Antibody Fv design against a bacterial family 5 solute-binding protein

The binder covers a largely hydrophobic surface on a bacterial solute-binding protein family 5 domain-containing protein: an early loop and the strand after it, together with the last helix and the end of the chain. Structures and changes in binding are predictions throughout, and none has been measured.

Target sequence: MINSHFQAVEKTINDDPLVITFDLERIYTSQIRAYIKGKINFADGTSLALFQHVQIAENGLDITDYRYHYMNADGQMIFRYDNAPHHREIETFPHHKHLQTGLQCAIMPTVKDILREIDLIIMEALI

Starting Fv: VH: QVQLVQSGAEVKKPGSSVKVSCKASGGTSGNLYISWVRQAPGQGLEWMGRIDLDNGNTNYAQKFQGRVTITADKSTSTAYMELSSLRSEDTAVYYCARLILLGPRSPRKSTIVVWGQGTAVTVSS VL: DIQMTQSPSSLSASVGDRVTITCRASQSIDNYLSWYQQKPGKAPKLLIYAAKLSLSGVPSRFSGSGSGTDFTLTITSLQPEDFATYYCQQGYVASSTFGQGTKVEIK

A model of the two together, with the target as the first chain:
């Protein structure tokens, strides 16, 4: 269950046409808990730092913690999605999105959602 | 946004050469690759070749090998296409277009993302 | 060279019709196929890249599908502004090639 989930995450990244390289690590902390982390580099020199912790639960696999931090070539944040419980005022708590301009409400994205958003940002800057 | 602006229309005699310019402006990200594509009246798109503006490396369509020369001036972000020994069949609109390289696989794949306005070249006696 | 065979060469359809354009490569190009729209007197415009990925601003009625050698562009509800010529292009190798084009005429 955990292995097939992480294989699907890696396949989603590998299949994205704007991904140039990526380096991901799987860490198993128990029989039922693990995380995947690393860095994905894109065709325009931007990158994504990805962290996702998962746990086996009664109804399947839960993503308990995540951080998807997208940045330019200089390391400046373009956006970040995470669920750290620091922003109780927002409707989507604990899920939120950071921009250089401030905090936004956001539901939990999938890795596919994140990559699609990044692809659109890259392509819009070109056209 | 990247914008591609091409030099103006030209009328040429058979046997001469034409050199079309393509200036890229507006964008600052990544390597700049320019393709040249032509379209004869009432006909489809025909790929001619491409250049990497950073290092000057070119690829040419086999049909145009020996007649086309694609060059670049990196300091002005300008690409040039010169077609020699012109014939009436070379009457066409000539487009420059920016491409982006895709995927991690070698050789890298590509797609054209932005097109110039086109340059009409008429070859007549 | 990788040859791209596009069909049909032209078609006429009514507003609201479903239109399907096919593109076949002479060898596998994985998903490295793009679709362009060209209106008379204008430069082509990218609609679809990587076989099925659309740009922001491309109407949802346009979709791409396929992989390997066989690819399809579908317009699910044709509109008057979709009158144009459509081209596929492979970007799998450096020596790129286009299909011959499909002219879509609105009745």
């Amino acid at each position: 269950m955990i292995n097939s989930h992480f294989q699907a995450v890696e396949k989603t990244i590998n299949d994205d046409p704007l991904v140039i390289t990526f380096d991901l690590e799987r860490i198993y902390t128990s029989q039922i808990r693990a995380y995947i982390k690393g860095k994905i580099n894109f065709a325009d020199g931007t990158s994504l730092a990805l962290f996702q912790h998962v746990q086996i639960a009664e109804n399947g696999l839960d993503i308990t913690d995540y951080r998807y931090h997208y940045m330019n070539a200089d390391g400046q944040m373009i956006f970040r999605y995470d669920n750290a419980p620091h922003h109780r005022e927002i409707e989507t708590f604990p899920h939120h999105k950071h921009l250089q301009t401030g905090l936004q409400c956001a539901i939990m994205p999938t890795v596919k959602d994140i990559l699609r958003e990044i692809d659109l940002i890259i392509m819009e800057a070109l056209i | 946004q990247v914008q591609l602006v091409q030099s103006g229309a030209e009328v040429k005699k058979p046997g001469s050469s034409v050199k079309v310019s393509c200036k890229a402006s507006g964008g600052t990200s990544g390597n700049l690759y320019i393709s040249w594509v032509r379209q004869a009246p009432g006909q489809g798109l025909e790929w001619m070749g491409r250049i990497d503006l950073d290092n000057g490396n070119t690829n040419y369509a086999q049909k145009f090998q020996g007649r086309v020369t694609i060059t670049a001036d990196k300091s002005t972000s300008t690409a040039y296409m010169e077609l020699s020994s012109l014939r009436s069949e070379d009457t066409a609109v000539y487009y420059c277009a920016r491409l982006i390289l895709l995927g991690p696989r070698s050789p890298r794949k590509s797609t054209i993302v932005v097109w110039g306005q086109g340059t009409a070249v008429t070859v007549s006696s | 060279d990788i040859q791209m065979t596009q069909s049909p060469s032209s078609l006429s359809a009514s507003v609201g019709d479903r239109v399907t354009i096919t593109c076949r490569a002479s060898q596998s190009i994985d998903n490295y196929l793009s679709w362009y729209q060209q209106k008379p007197g204008k430069a082509p415009k990218l609609l679809i890249y990587a076989a099925k990925l659309s740009l922001s601003g491309v109407p949802s009625r346009f979709s791409g599908s396929g992989s390997g050698t066989d690819f399809t562009l579908t317009i699910t509800s044709l509109q008057p502004e979709d009158f144009a010529t459509y081209y596929c292009q492979q970007g799998y190798v450096a020596s790129s090639t286009f299909g011959q084009g499909t002219k879509v005429e609105i009745k």

HC and LC mark the binder's heavy and light chains, numbered sequentially along each chain, and residues without either label belong to the target. In the starting design, which is the first lead, HC CDR-H3 lies against Pro17, Ile20, Leu126 and Ile127. LC Tyr49 and CDR-L2 between them reach Pro17, Arg116, Met123 and Ile127.

Variant 1. With leucine in place of HC Pro104 and lysine in place of LC Tyr49, predicted binding is far weaker than for the current lead. The proline, in CDR-H3, rests on Ile20, and the framework tyrosine on Met123. The variant has no reliable modelled complex. A charge beside methionine is a plausible cost, but the two changes cannot be separated.

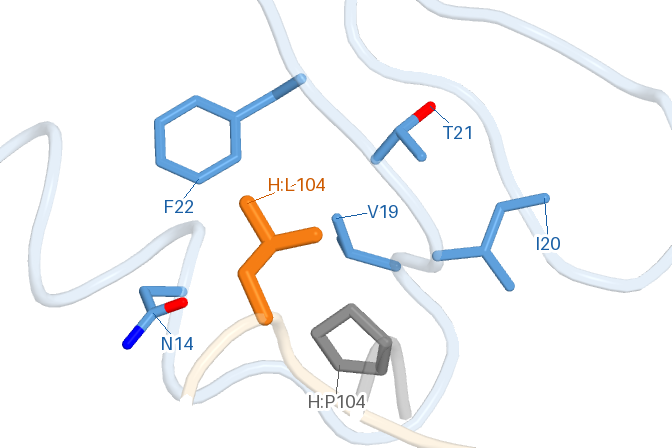
Leucine in place of HC Pro104 near target Asn14 and Val19 to Phe22, with the old side chain gray, the new one orange and target residues blue, as in all close-ups. Here and below, any dashes link polar atoms that lie close in one sampled model; the discussion ignores those that don't recur across predictions.

Variant 2. Carrying isoleucine in place of HC Leu99 and asparagine in place of LC Leu53, this variant is predicted to bind better. Neither residue at HC 99 makes steady contact with the target. LC Leu53 lies against Pro17, whereas asparagine only grazes it and LC Tyr49 picks up that contact. HC Pro104 loosens from Ile20, and LC Ser54 loses its backbone hydrogen bond to Arg116. These contacts do not readily explain the gain. Both changes are carried forward.

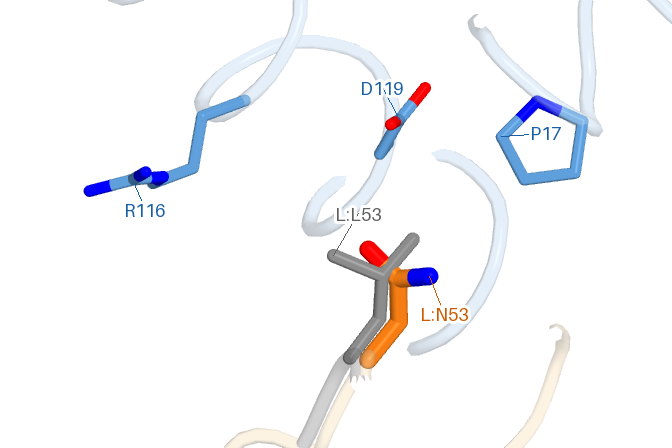
Asparagine in place of LC Leu53, with target Pro17, Arg116 and Asp119.

Variant 3. Aspartate in place of HC Leu101 and methionine in place of HC Pro104 render the modelled binder less sticky toward the target. Methionine settles against Asn14 and Val19 through Phe22, a stretch the proline only brushes in part. At HC 101, light contact with Ile20 and Ala43 becomes light contact with Leu18 and Ala43. A carboxylate in such nonpolar surroundings may cost more than the added packing returns.

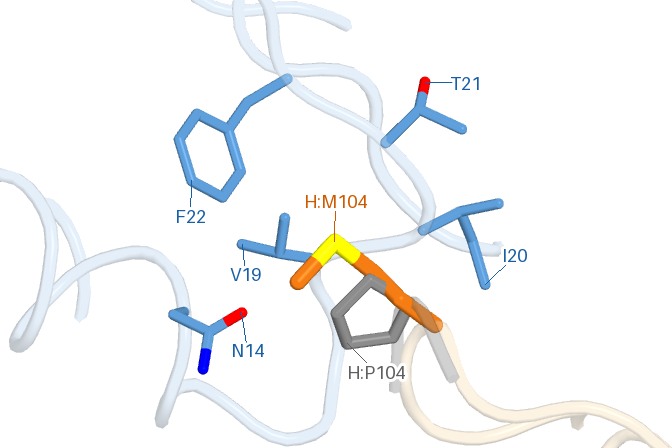
Methionine in place of HC Pro104, with target Asn14, Val19, Ile20, Thr21 and Phe22.

Variant 4. For this binder, tyrosine in place of HC Leu102 with tryptophan in place of HC Pro104 is predicted to hinder binding severely. The leucine sits on Pro17, and the proline skims Asn14, Val19 and Ile20. No dependable pose emerges, perhaps because two large rings crowd this part of CDR-H3.

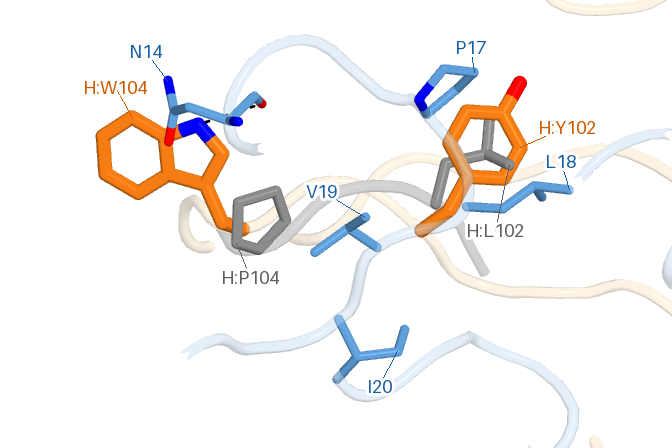
Tyrosine in place of HC Leu102 and tryptophan in place of HC Pro104, with target Asn14 and Pro17 to Ile20.

Variant 5. With isoleucine in place of HC Arg98 and tryptophan in place of HC Ile100, computed binding strength falls far below the current lead's. The arginine only grazes Leu126, while HC Ile100 fits against both Ala43 and Leu126. Tryptophan may be too large for that space, though the variant cannot be docked with confidence and either change could be responsible.

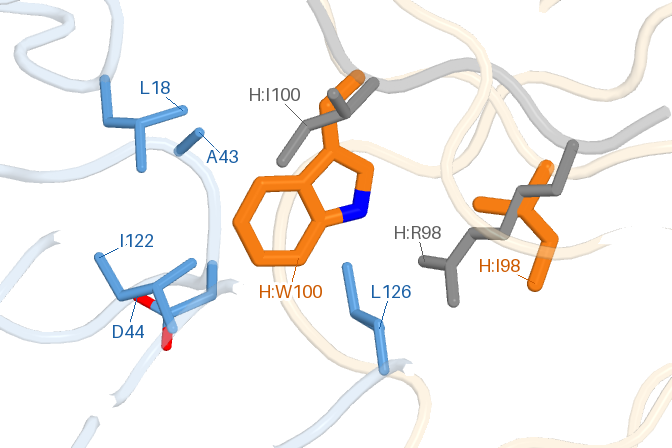
Isoleucine in place of HC Arg98 and tryptophan in place of HC Ile100, with target Leu18, Ala43, Asp44, Ile122 and Leu126.

Variant 6. The variant with arginine in place of LC Asn53 is predicted to bind worse. Arginine adds packing on Pro17 and a salt bridge to Asp119, but LC Tyr49 loses its own contact with Pro17. The tyrosine also lacks that contact when LC 53 is leucine, suggesting that larger side chains here compete with it. An exposed salt bridge may be poor compensation.

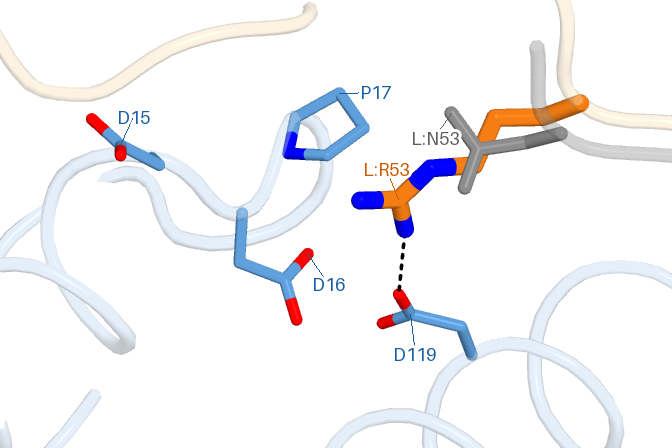
Arginine in place of LC Asn53, with target Asp15, Asp16, Pro17 and Asp119.

Variant 7. Lysine in place of HC Gly103 and aspartate in place of LC Leu55 make the binder far less sticky in the prediction. The glycine's backbone hydrogen bond to the Pro17 backbone gives way to a bond from lysine to the Asn14 backbone. Aspartate keeps the leucine's contact with Met123 but drops Ile127. HC Ile100 also leaves Ala43 and HC Arg108 leaves Ile20, which suggests that CDR-H3 shifts.

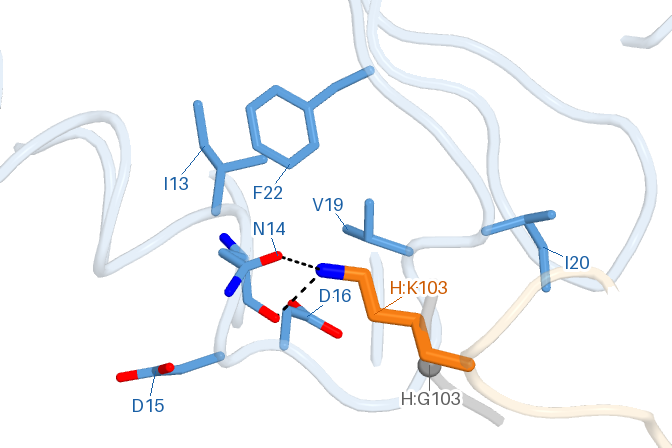
Lysine in place of HC Gly103, with target Ile13 to Asp16, Val19, Ile20 and Phe22.

Variant 8. Glutamine in place of HC Pro104 is predicted to help binding. Where proline makes only glancing contact, glutamine hydrogen-bonds to both the backbone and side chain of Asn14 and lies along Val19, Ile20 and Phe22. Its methylenes suit the nonpolar residues, and its amide supplies bonds that the leucine and methionine tried here cannot. As the sole change it accounts for the gain, and it joins the current lead.

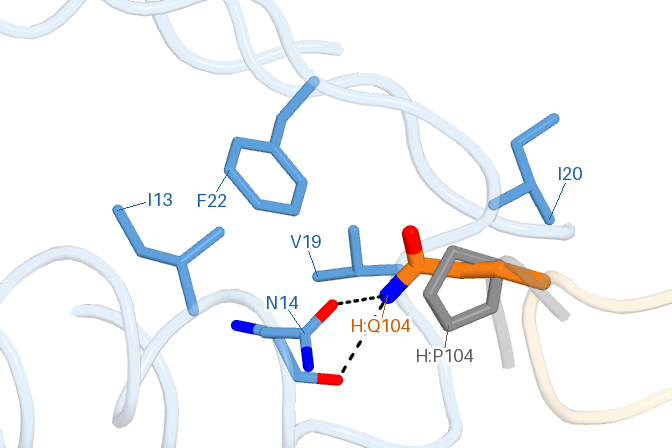
Glutamine in place of HC Pro104, with target Ile13, Asn14, Val19, Ile20 and Phe22.

Variant 9. With valine in place of HC Tyr33 and methionine in place of HC Leu102, predicted binding strength is higher than for the current lead. HC 33, in CDR-H1, has no lasting target contact before or after. Methionine covers Pro17 and Leu18, just as leucine does in the current lead. Its flexibility might improve the fit, or valine might act indirectly, but the contacts do not say. Both changes are kept.

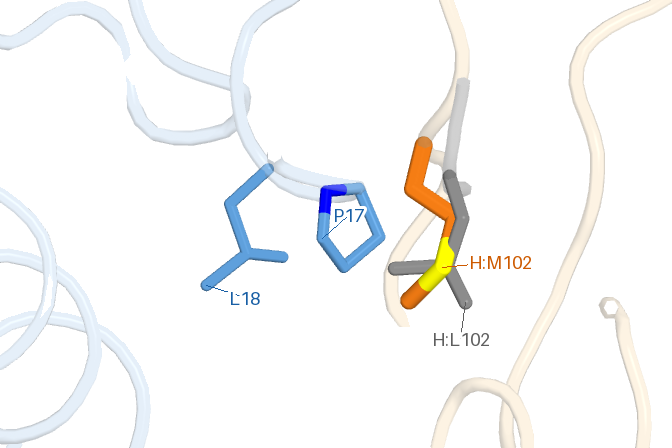
Methionine in place of HC Leu102, with target Pro17 and Leu18.

Variant 10. Combining glutamine in place of HC Met102 with leucine in place of LC Ser54, this variant is expected to bind far worse. Glutamine holds Pro17 but gives up Leu18, as does LC Tyr49. The serine's backbone hydrogen bond to Arg116, present again in the current lead, is replaced by a faint leucine contact with Leu120. HC Gln104 also loses its bond to the Asn14 side chain. Uncovering hydrophobic Leu18 is probably part of the cost.

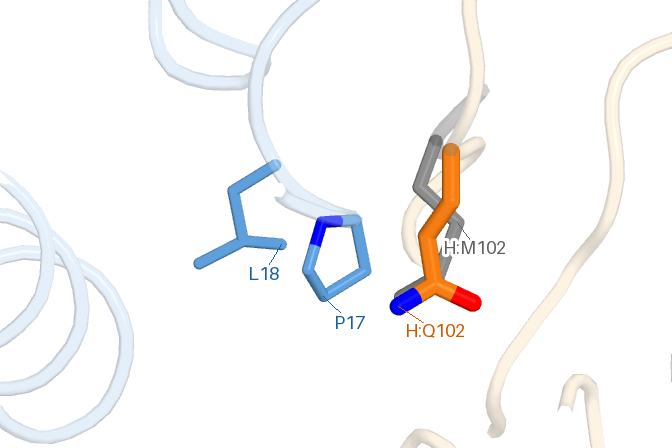
Glutamine in place of HC Met102, with target Pro17 and Leu18.

Variant 11. Aspartate in place of HC Gly103 and glutamine in place of LC Ala50 leave the modelled binder much less sticky. Both original residues meet Pro17, the glycine through its backbone hydrogen bond and the CDR-L2 alanine through packing. The new complex is too uncertain to read, but so close an approach may leave little room for longer side chains.

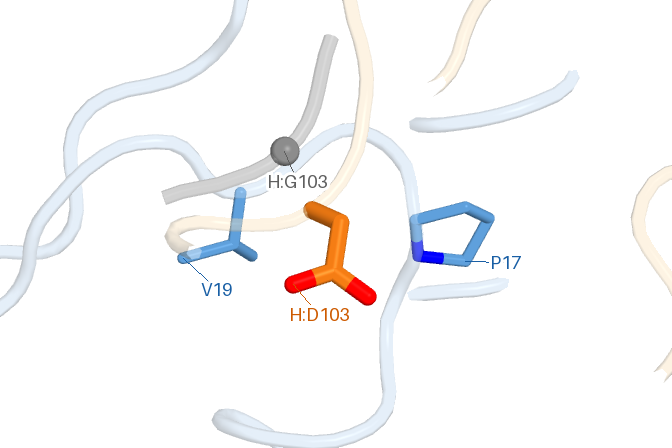
Aspartate in place of HC Gly103, with target Pro17 and Val19.

Variant 12. Together, lysine in place of HC Arg98 and aspartate in place of LC Asn53 are about neutral for predicted binding. Lysine sits more firmly on Leu126 than arginine does, and aspartate lightly touches Arg116 as well as Pro17. HC Gln1 gains a hydrogen bond to the Glu124 backbone, and HC Val2 forms a backbone-to-backbone bond with Leu126. The added contacts bring no clear benefit, and the current lead stands.

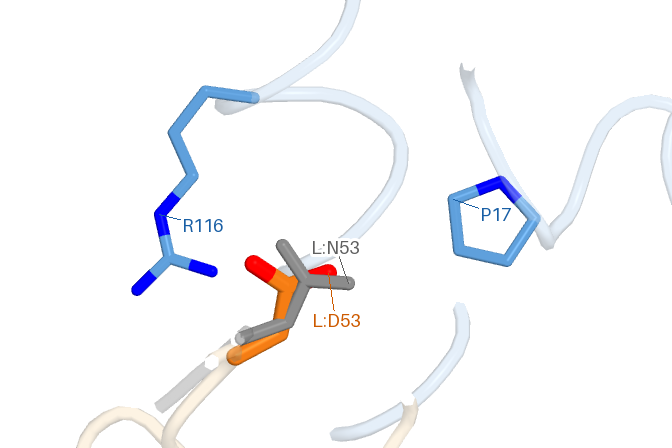
Aspartate in place of LC Asn53, with target Pro17 and Arg116.

Variant 13. With asparagine in place of HC Ile100 and threonine in place of LC Ser56, computed binding is far weaker than for the current lead. The isoleucine bridges Ala43 and Leu126, while the serine just reaches Leu120. No credible pose results. Putting an amide at a hydrophobic contact seems a likelier cause than the conservative LC change.

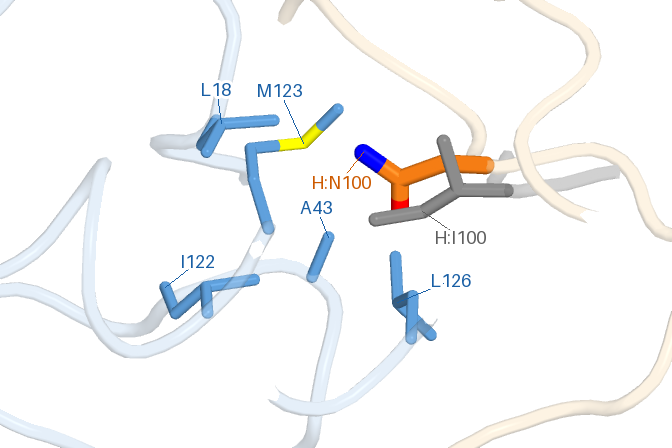
Asparagine in place of HC Ile100, with target Leu18, Ala43, Ile122, Met123 and Leu126.

Variant 14. The variant with threonine in place of HC Pro107 is predicted to bind worse. Neither residue stays in touch with the target, so contacts offer no explanation. Proline restricts the backbone and may help hold CDR-H3 in shape.

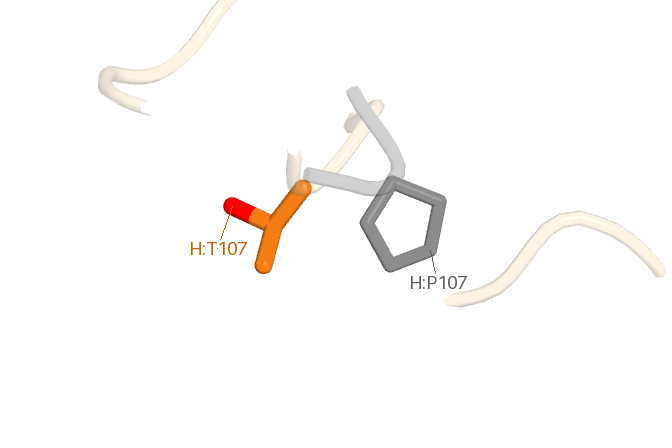
Threonine in place of HC Pro107, with no target residue close enough to be drawn.

Variant 15. Asparagine in place of LC Tyr49 renders the binder far less sticky in the model. The tyrosine spans Pro17, Leu18 and Met123, joining the target's loop to its last helix, and asparagine keeps only Met123. This single change points to a need for broad side-chain packing here, consistent with the result for lysine in variant 1.

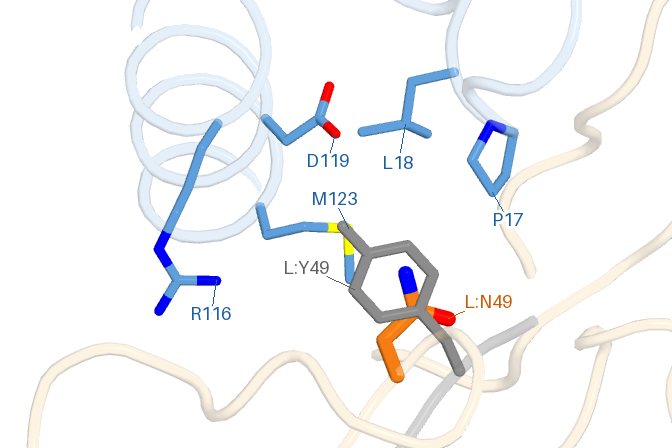
Asparagine in place of LC Tyr49, with target Pro17, Leu18, Arg116, Asp119 and Met123.

Variant 16. For this binder, glutamate in place of HC Gly103 with glycine in place of LC Leu55 is predicted to hinder binding greatly. No trustworthy pose is found. Glycine has no side chain to take over the leucine's packing on Met123 and Ile127, and glutamate may disturb the backbone bond to Pro17.

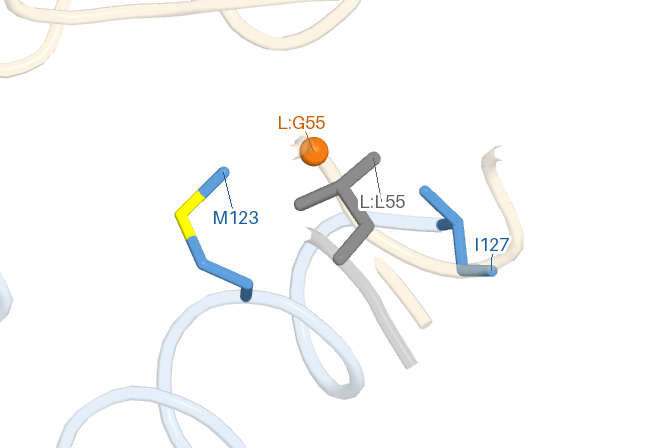
Glycine in place of LC Leu55, with target Met123 and Ile127.

The best design overall is variant 9, which carries HC Val33, Ile99, Met102 and Gln104 together with LC Asn53. It is predicted to bind far better than the starting design, and its interface is modelled with moderate confidence.

Final Fv: VH: QVQLVQSGAEVKKPGSSVKVSCKASGGTSGNLVISWVRQAPGQGLEWMGRIDLDNGNTNYAQKFQGRVTITADKSTSTAYMELSSLRSEDTAVYYCARIILMGQRSPRKSTIVVWGQGTAVTVSS VL: DIQMTQSPSSLSASVGDRVTITCRASQSIDNYLSWYQQKPGKAPKLLIYAAKNSLSGVPSRFSGSGSGTDFTLTITSLQPEDFATYYCQQGYVASSTFGQGTKVEIK

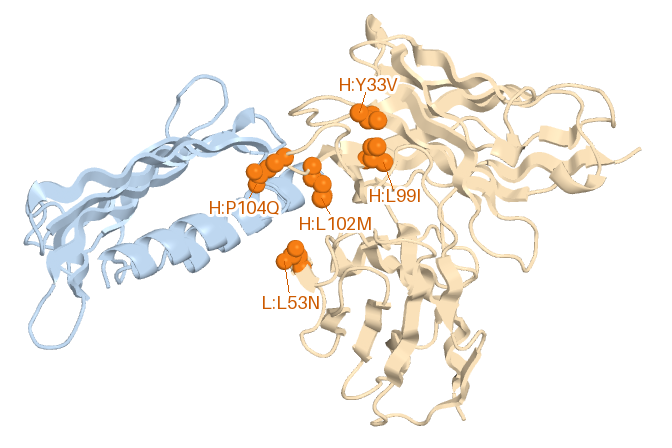
The whole final complex, with the target pale blue, the binder pale orange and side chains that differ from the start as orange spheres.

On this target, the predictions favor hydrophobic cover with a few well-placed hydrogen bonds. The clearest evidence supports a broad aromatic at LC 49, across Pro17, Leu18 and Met123, and glutamine at HC 104, bonding to Asn14 while lying along the strand. They also favor moderately sized nonpolar side chains at HC 100 for Ala43 and Leu126, at HC 102 for Pro17 and Leu18, and at LC 55 for Met123 and Ile127. Glycine at HC 103, alanine at LC 50 and serine at LC 54 appear worth keeping. These latter preferences are less certain, because each position is changed only alongside another.

The predictions further favor a short polar residue at LC 53 and proline at HC 107. They weigh against charged or short polar groups at the hydrophobic contacts, bulky rings in CDR-H3, and a salt bridge to Asp119 that comes at the expense of LC Tyr49 packing.